Side-chain swaps in a minibinder designed against KhpA

The target is the RNA-binding protein KhpA from the Microgenomates group, possibly a single domain of it. The site is a mostly helical surface, with hydrophobic side chains bordered by polar and basic ones.

Target sequence: MKNLLEFILIHLVNFPDDVGVEETVGDREDVYTISVNAADIGRIIGKAGNTIQSIRSIAKVRAMKEHRLIRILVKEPEVSEQSLETSLE

The binder has 84 residues and meets the site with its first two helices and the loop between them.

Starting binder sequence: SEEEEEEFRLELLRRYTYEFFNGLMKNLKSEDDDSFDFSEKDQRSFTRLFKRVIRHIARRLGVSEKTAEEFIALFADYLEKELQ

The two are predicted to dock like this:
């Protein structure tokens, strides 16, 4: 699963070296947290979330074959979070 | 020549597109099952993702948007047949 997500992401982004997928194994489901360069966030989300929705659908095809429940999250860039906090001051 | 450069860029786009398709199919196969039966929803999701990837590759290679969209239309027909 991690390899599938990484494979898809490196073909969508401008900064493939910054692509990461973290797996968190749970009792009921496995959670995959996607990390990409801040400049690539919009590219993997897509207009109205269309790109990330397609990624989730494809990942679910494999998850069903493996008889697993999964959840896919996208980690927000640290710079965006820091900038928001600063501007509130 | 300009014609040779355009043809080379299109050949690279074709190669990278096939590499992505074959790699994706390999990653979707289980150890015991290398056949696929995609629902219409899954087919639409695959097509949408492939168009995004092809556009990204075309942009990095310097293929014009017009040429890239023409290739995508042809590849979408191919993809539909392969996913049946």

All structures and binding effects described here are predicted by computation, not measured in a laboratory. Each candidate carries swaps in the binder and is compared with the best design so far, initially the starting one.

The first candidate makes two swaps in helix 2, S45→A and H56→V. The serine hydrogen-bonds to the target's S57 and rests on S54, while the histidine lies along the target's L12, V13 and N14. According to the structural model, binding is about unchanged, and the starting design stays. The alanine remains on S54 and the valine only grazes H11 and L12. The binder's R60 takes over the histidine's hydrogen bond to the target's V13 backbone, which may compensate.

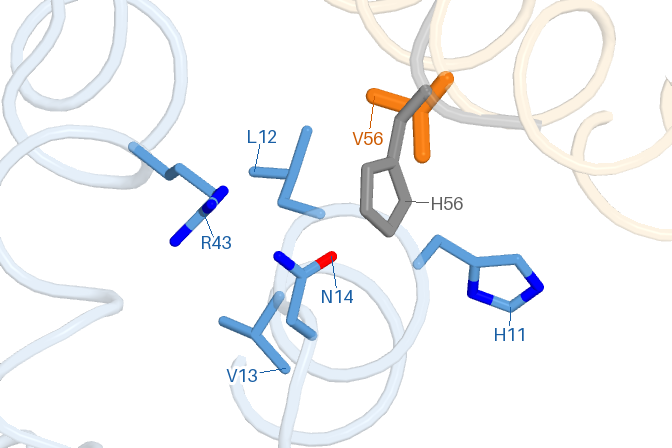
H56→V near the target's H11, L12, V13 and N14, with the old side chain gray, the new one orange and target residues blue. Only one of the repeated predictions is pictured each time, with dashes for its possible hydrogen bonds; some don't hold up in repeat predictions, and the text doesn't count them.

The next candidate combines F20→N, L24→H, D33→W and H56→L. In helix 1, F20 lies against the target's F7 and H11, and L24 against its I8; the loop's D33 brushes the target's K65, and H56 follows its L12 to N14. The complex is predicted to form far less readily, and no reliable binding position emerges. Polar side chains at 20 and 24 probably suit this hydrophobic patch poorly, although no swap is isolated.

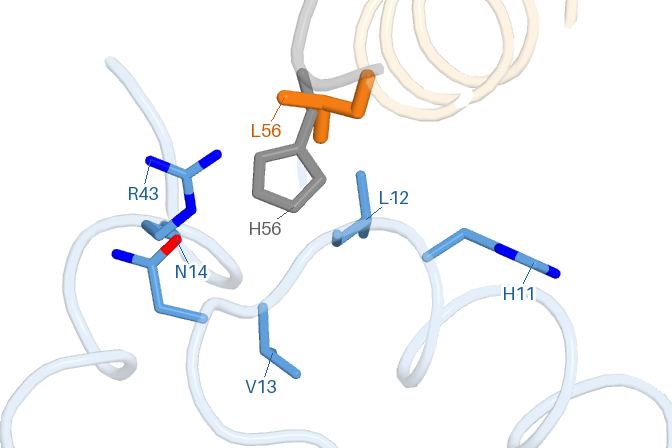
H56→L beside the target's H11, L12, V13 and N14.

G23→R, S45→A, R48→T and L49→I come together. Originally G23 hardly reaches the target's F7, S45 and R48 hydrogen-bond to its S57 and S54 respectively, and L49 contacts its I8, L12 and I58. The set improves predicted binding and becomes the best design so far. R23 and the binder's L24 now both lie on the target's F7, while A45, T48 and I49 gather around its S54, with I49 still on I58. Close packing may be worth more here than the lost hydrogen bonds, but the credit is shared.

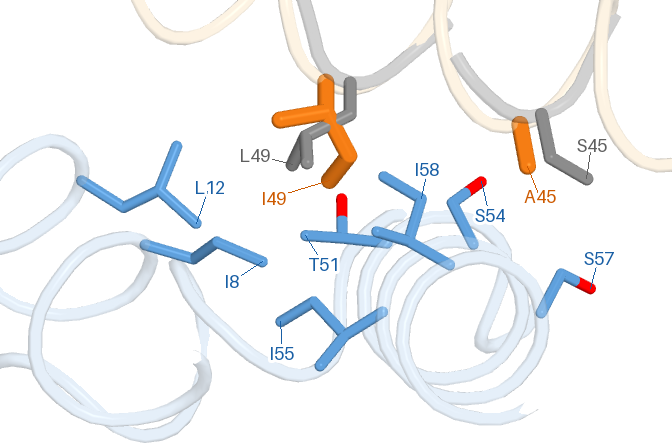
L49→I and S45→A facing the target's I8, L12, S54, S57 and I58.

Another candidate carries F20→I, L28→A, E31→R and F38→W. F20 covers the target's F7 and H11, L28 its L4 and I58, and F38 its V61, while E31 sits near its like-charged E66. In the model, this binder falls far short of the best design so far and has no dependable placement. Reshaping several hydrophobic contacts at once probably outweighs any relief of charge repulsion.

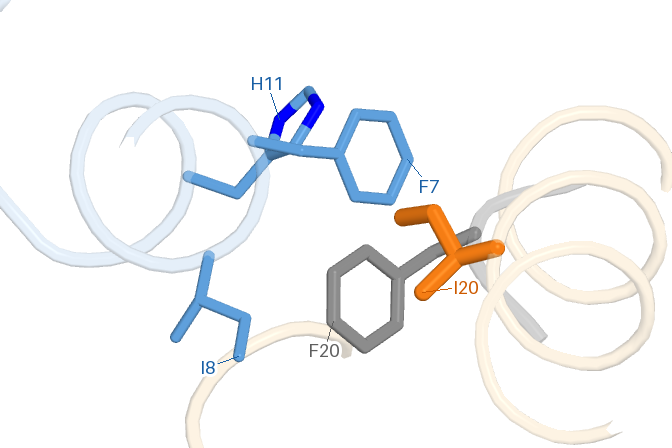
F20→I next to the target's F7, I8 and H11.

The binder is next changed by R23→P, at the contact with the target's F7, and H56→R, along its L12 to N14. What follows for predicted binding is impairment. The proline still touches F7, and the arginine hydrogen-bonds to L12, V13 and N14 but approaches the target's positive R43. That repulsion, or proline's disruption of helix 1, could account for the loss.

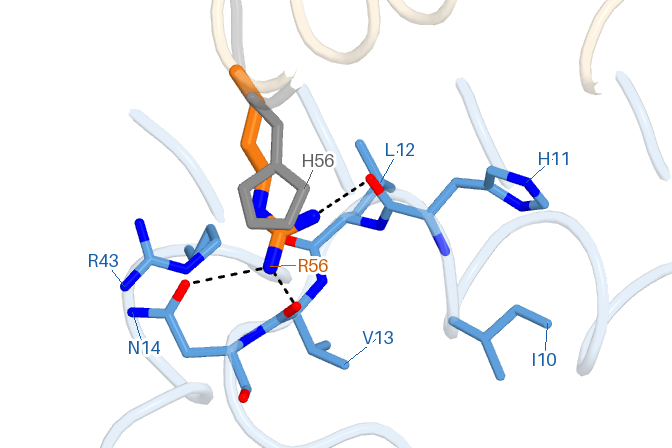
H56→R with the target's L12, V13, N14 and R43.

F20→Y adds a hydroxyl to the ring on the target's F7 and H11, and A45→Q lengthens the side chain on its S54. This variant is expected to bind far worse, and the model cannot place it with confidence. Either the hydroxyl is unwelcome among hydrophobic neighbors or glutamine crowds a spot where serine and alanine both fit.

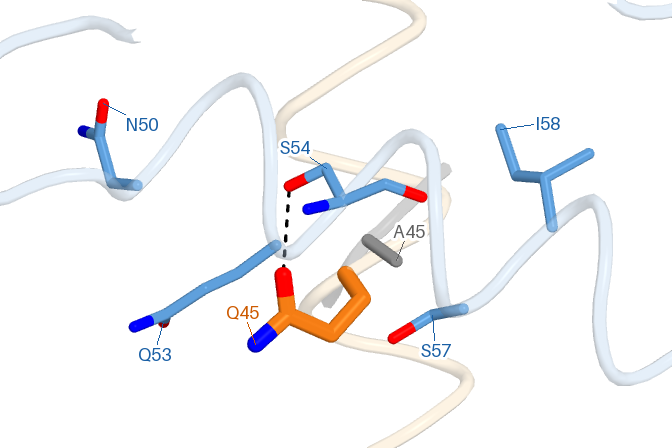
A45→Q opposite the target's Q53, S54, S57 and I58.

D34→H alters a loop residue with no lasting target contact, and I49→M alters one set against the target's S54 and I58. According to the model, the pair decreases binding. Methionine keeps I58 and reaches I8 but leaves S54. The more rigid isoleucine may fill this space better, though the loop swap could also contribute.

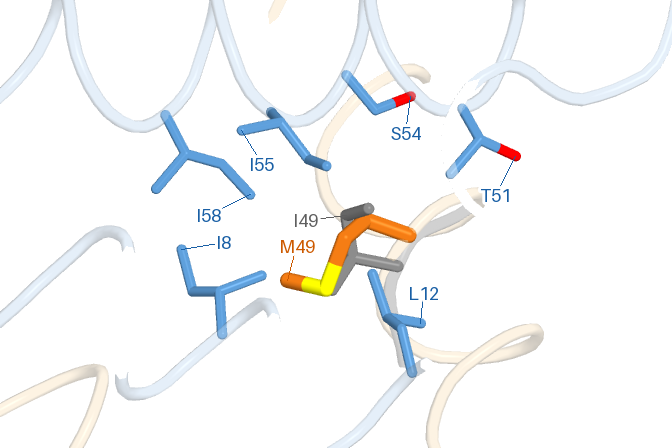
I49→M among the target's I8, L12, S54 and I58.

The following candidate pairs N27→M with D42→Q. N27 in helix 1 only skims the target's L4 and R62, and D42 in helix 2 rests on its V61. The complex is predicted to form more readily, and both swaps are kept. M27 settles on the target's L4 and F7, Q42 stays on V61, and the binder's L28 now reaches V61 too. Extending the hydrophobic face and removing a charge beside valine are both plausible contributions.

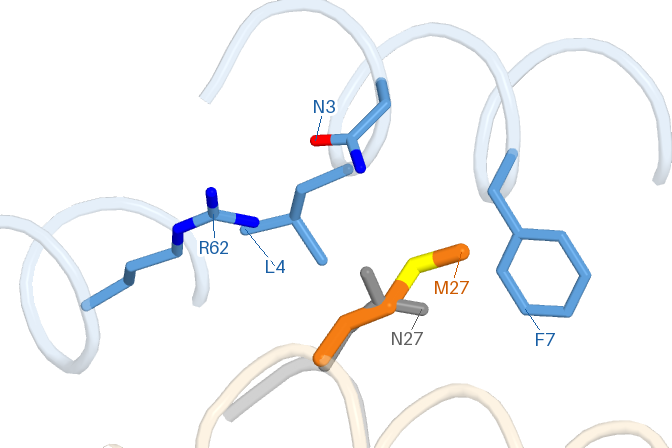
N27→M near the target's N3, L4, F7 and R62.

D33→G removes an aspartate that now forms a salt bridge with the target's K65, and F46→A removes a ring lying on its I58. Together they weaken computed binding. Glycine makes no stable contact, the binder's S35 loses its backbone hydrogen bond to K65, and alanine scarcely reaches I58. A looser loop and a gap in the packing are both likely costs.

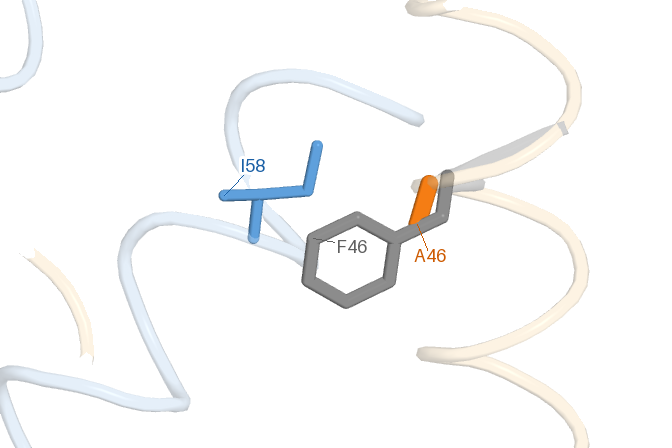
F46→A opposite the target's I58.

H56→V returns, now with R59→W. The histidine touches the target's L12 and bonds to its V13 backbone, while the arginine sits near its like-charged R43. In the model, this binder performs like the best design so far, which is retained. Tryptophan finds no steady partner, and the binder's R60 again supplies the bond to V13. Relieving the repulsion appears to bring little, unless the valine offsets it.

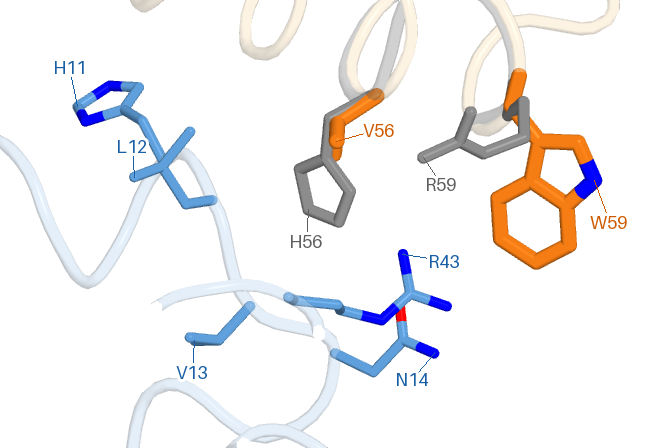
H56→V and R59→W near the target's L12, V13, N14 and R43.

Helix 2 is then changed by Q42→P, F46→A, T48→N and H56→N, at residues touching the target's V61, I58, S54 and L12, respectively. The predicted result is impaired binding. The asparagines hydrogen-bond to the target's S54 and H11 backbone, but A46 hardly meets I58, and the binder's loop loses contacts with the target's K65. The new polar bonds apparently cannot make up for lost packing or a proline in the helix.

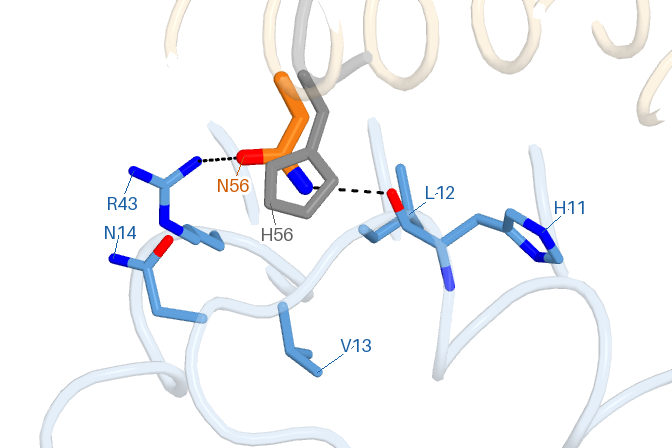
H56→N alongside the target's H11, L12, V13 and N14.

R23→S and L24→R replace the side chains resting on the target's F7 and I8. The variant is expected to bind far worse, with no trustworthy arrangement of the complex. Arginine at 24 would push a charge into the hydrophobic patch, a reading consistent with the earlier histidine there, although shortening residue 23 may add to the loss.

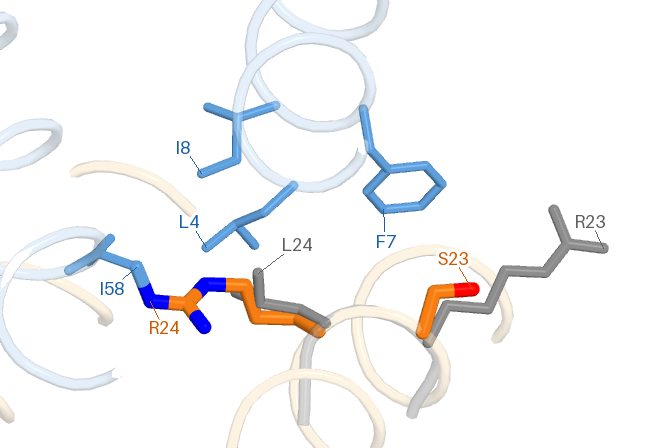
L24→R and R23→S by the target's L4, F7, I8 and I58.

I57→Q in helix 2 and D77→V in helix 3 change residues that have no regular contact with the target. According to the model, they increase binding, and both are carried forward. Neither new side chain engages the target, but the binder's Y16 now rests on and hydrogen-bonds to the target's H11, and the binder's H56 bonds to the target's R43. The effect seems indirect, and the contacts do not show how it arises.

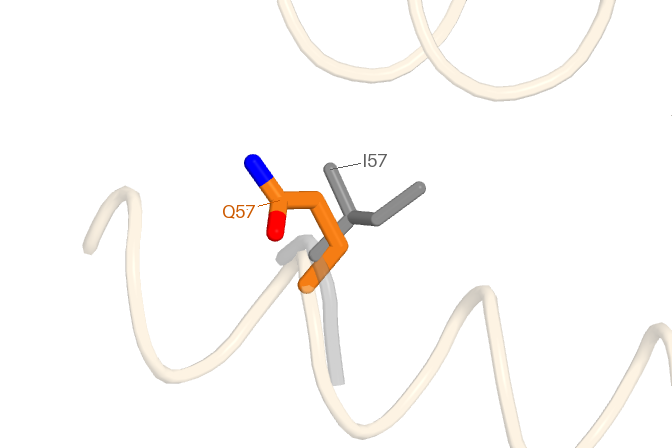
I57→Q, with no target residue close enough to be drawn.

N22→A changes a helix 1 residue without a target partner, and S30→I a loop residue that grazes the target's K65. The complex is predicted to form about as readily, so neither swap is adopted. Isoleucine only brushes V61 and K65. The binder's K29 gains a salt bridge to the target's E66 but also nears its R62, effects that may cancel.

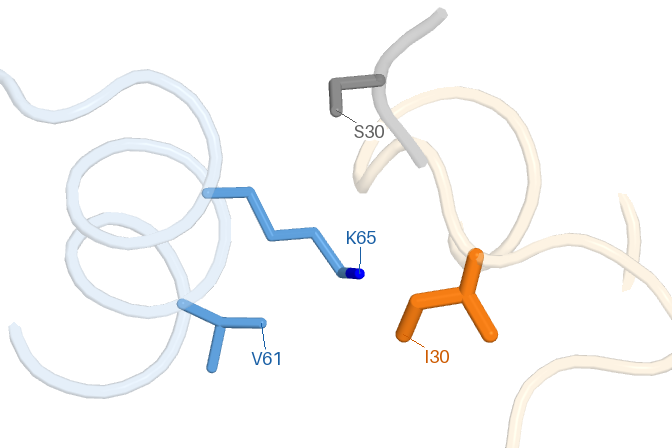
S30→I near the target's V61 and K65, with the old binder laid onto the new pose.

F20→L, F46→L, H56→Y and R59→L are applied together. F20 covers the target's F7 and H11, F46 covers its I58, H56 bonds to its V13 backbone and R43, and R59 lies near R43. The combination weakens predicted binding. The leucines at 20 and 46 keep the same partners, perhaps with less surface than the rings, and L59 has none. Tyrosine bonds to the target's N14 in place of V13 and R43, another possible cost.

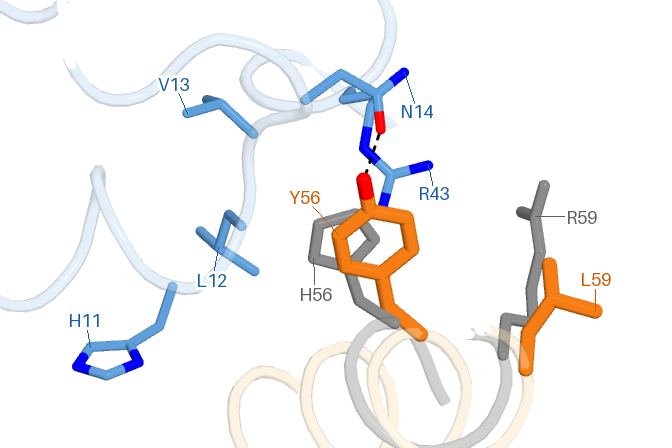
H56→Y and R59→L beside the target's V13, N14 and R43.

R52→E reverses the charge of a residue that leans on and hydrogen-bonds to the target's T51, and R60→K changes one with no persistent contact. The modelled binder performs like the best design so far, which stays. Glutamate barely reaches the target's L12 and T51, and lysine barely reaches its V13. The bond to T51 therefore seems dispensable.

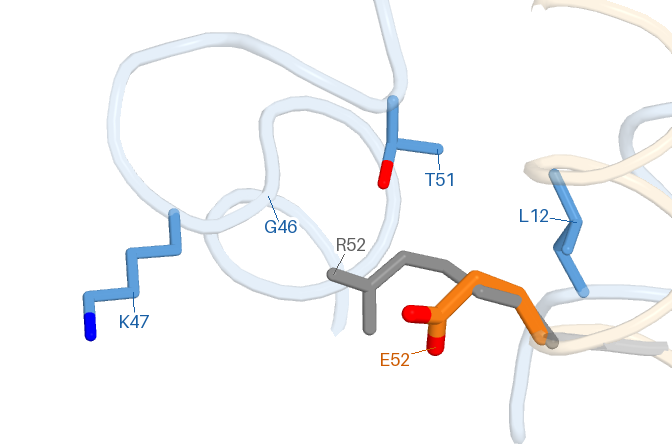
R52→E near the target's L12, G46, K47 and T51.

The binder is changed by R52→E again, at the contact with the target's T51, and by D33→G, at the salt bridge to its K65. What follows in the prediction is weaker binding. Glutamate makes the same faint contacts as before, and glycine has no steady partner. Since R52→E was tolerated alongside R60→K, the loss points to D33→G, through the missing salt bridge or a more flexible loop.

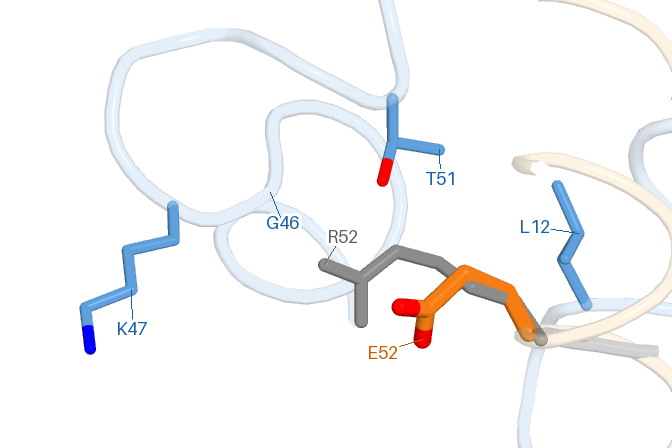
R52→E with the target's L12, K47 and T51.

F38→I alters the loop's ring on the target's V61, and V53→W enlarges a side chain set against its H11 and L12. This variant is expected to bind worse. Isoleucine keeps V61, and tryptophan rests on H11 and bonds to its backbone, but the binder's Y16 loses H11 and its L28 loses V61. The bulky ring may displace Y16, while the smaller loop residue may loosen the packing around V61.

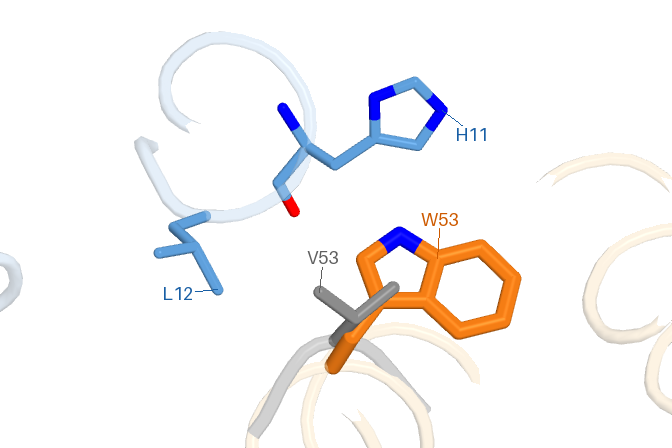
V53→W against the target's H11 and L12.

F38→M again replaces the ring on the target's V61, and H56→W replaces the histidine bonded to its V13 backbone and R43. According to the model, binding decreases. Methionine stays on V61, and tryptophan spreads over L12 to N14 and R43, keeping the bond to V13 but not that to R43. Either the larger ring fits less well or phenylalanine serves the loop better.

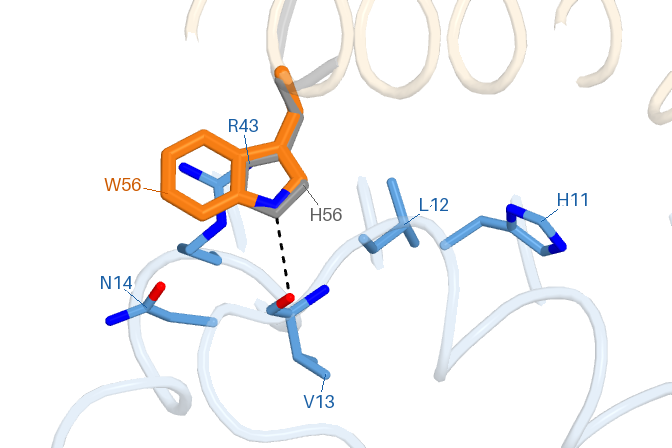
H56→W along the target's L12, V13, N14 and R43.

The best design overall carries G23→R, N27→M, D42→Q, S45→A, R48→T, L49→I, I57→Q and D77→V. It is predicted to bind far better than the starting design, with a confidently modelled interface.

Final binder sequence: SEEEEEEFRLELLRRYTYEFFNRLMKMLKSEDDDSFDFSEKQQRAFTTIFKRVIRHQARRLGVSEKTAEEFIALFAVYLEKELQ

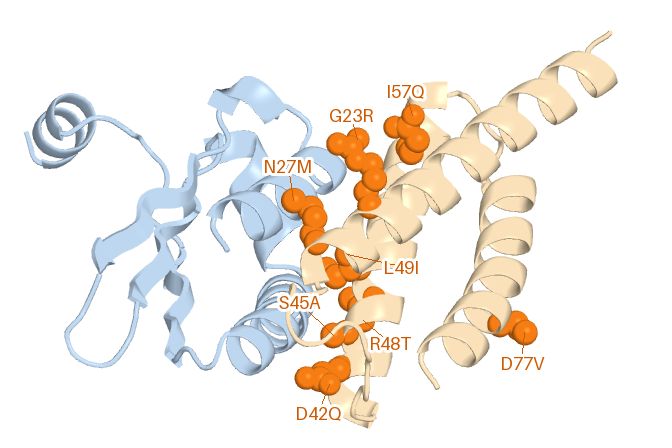
The whole final complex, with the target pale blue, the binder pale orange and side chains that differ from the start as orange spheres.

The predictions favor a continuous hydrophobic face over the target's L4, F7, I8, I58 and V61. The binder supplies it with phenylalanines at 20, 38 and 46, leucines at 24 and 28, methionine at 27 and isoleucine at 49, with R23 lying on F7 at the edge. They also favor compact residues at binder positions 45 and 48 against the target's S54, valine at 53 to leave room for Y16 on the target's H11, neutral glutamine at 42, and aspartate at 33 opposite the target's K65. Binder position 56 accepts histidine or valine, and 52, 59 and 60 appear tolerant.

Because the swaps come in groups, these preferences are inferences. The predictions disfavor polar or charged residues at binder positions 20 and 24, smaller replacements for the three phenylalanines, prolines in the contacting helices, glycine at 33, and bulky side chains at 45, 53 or 56.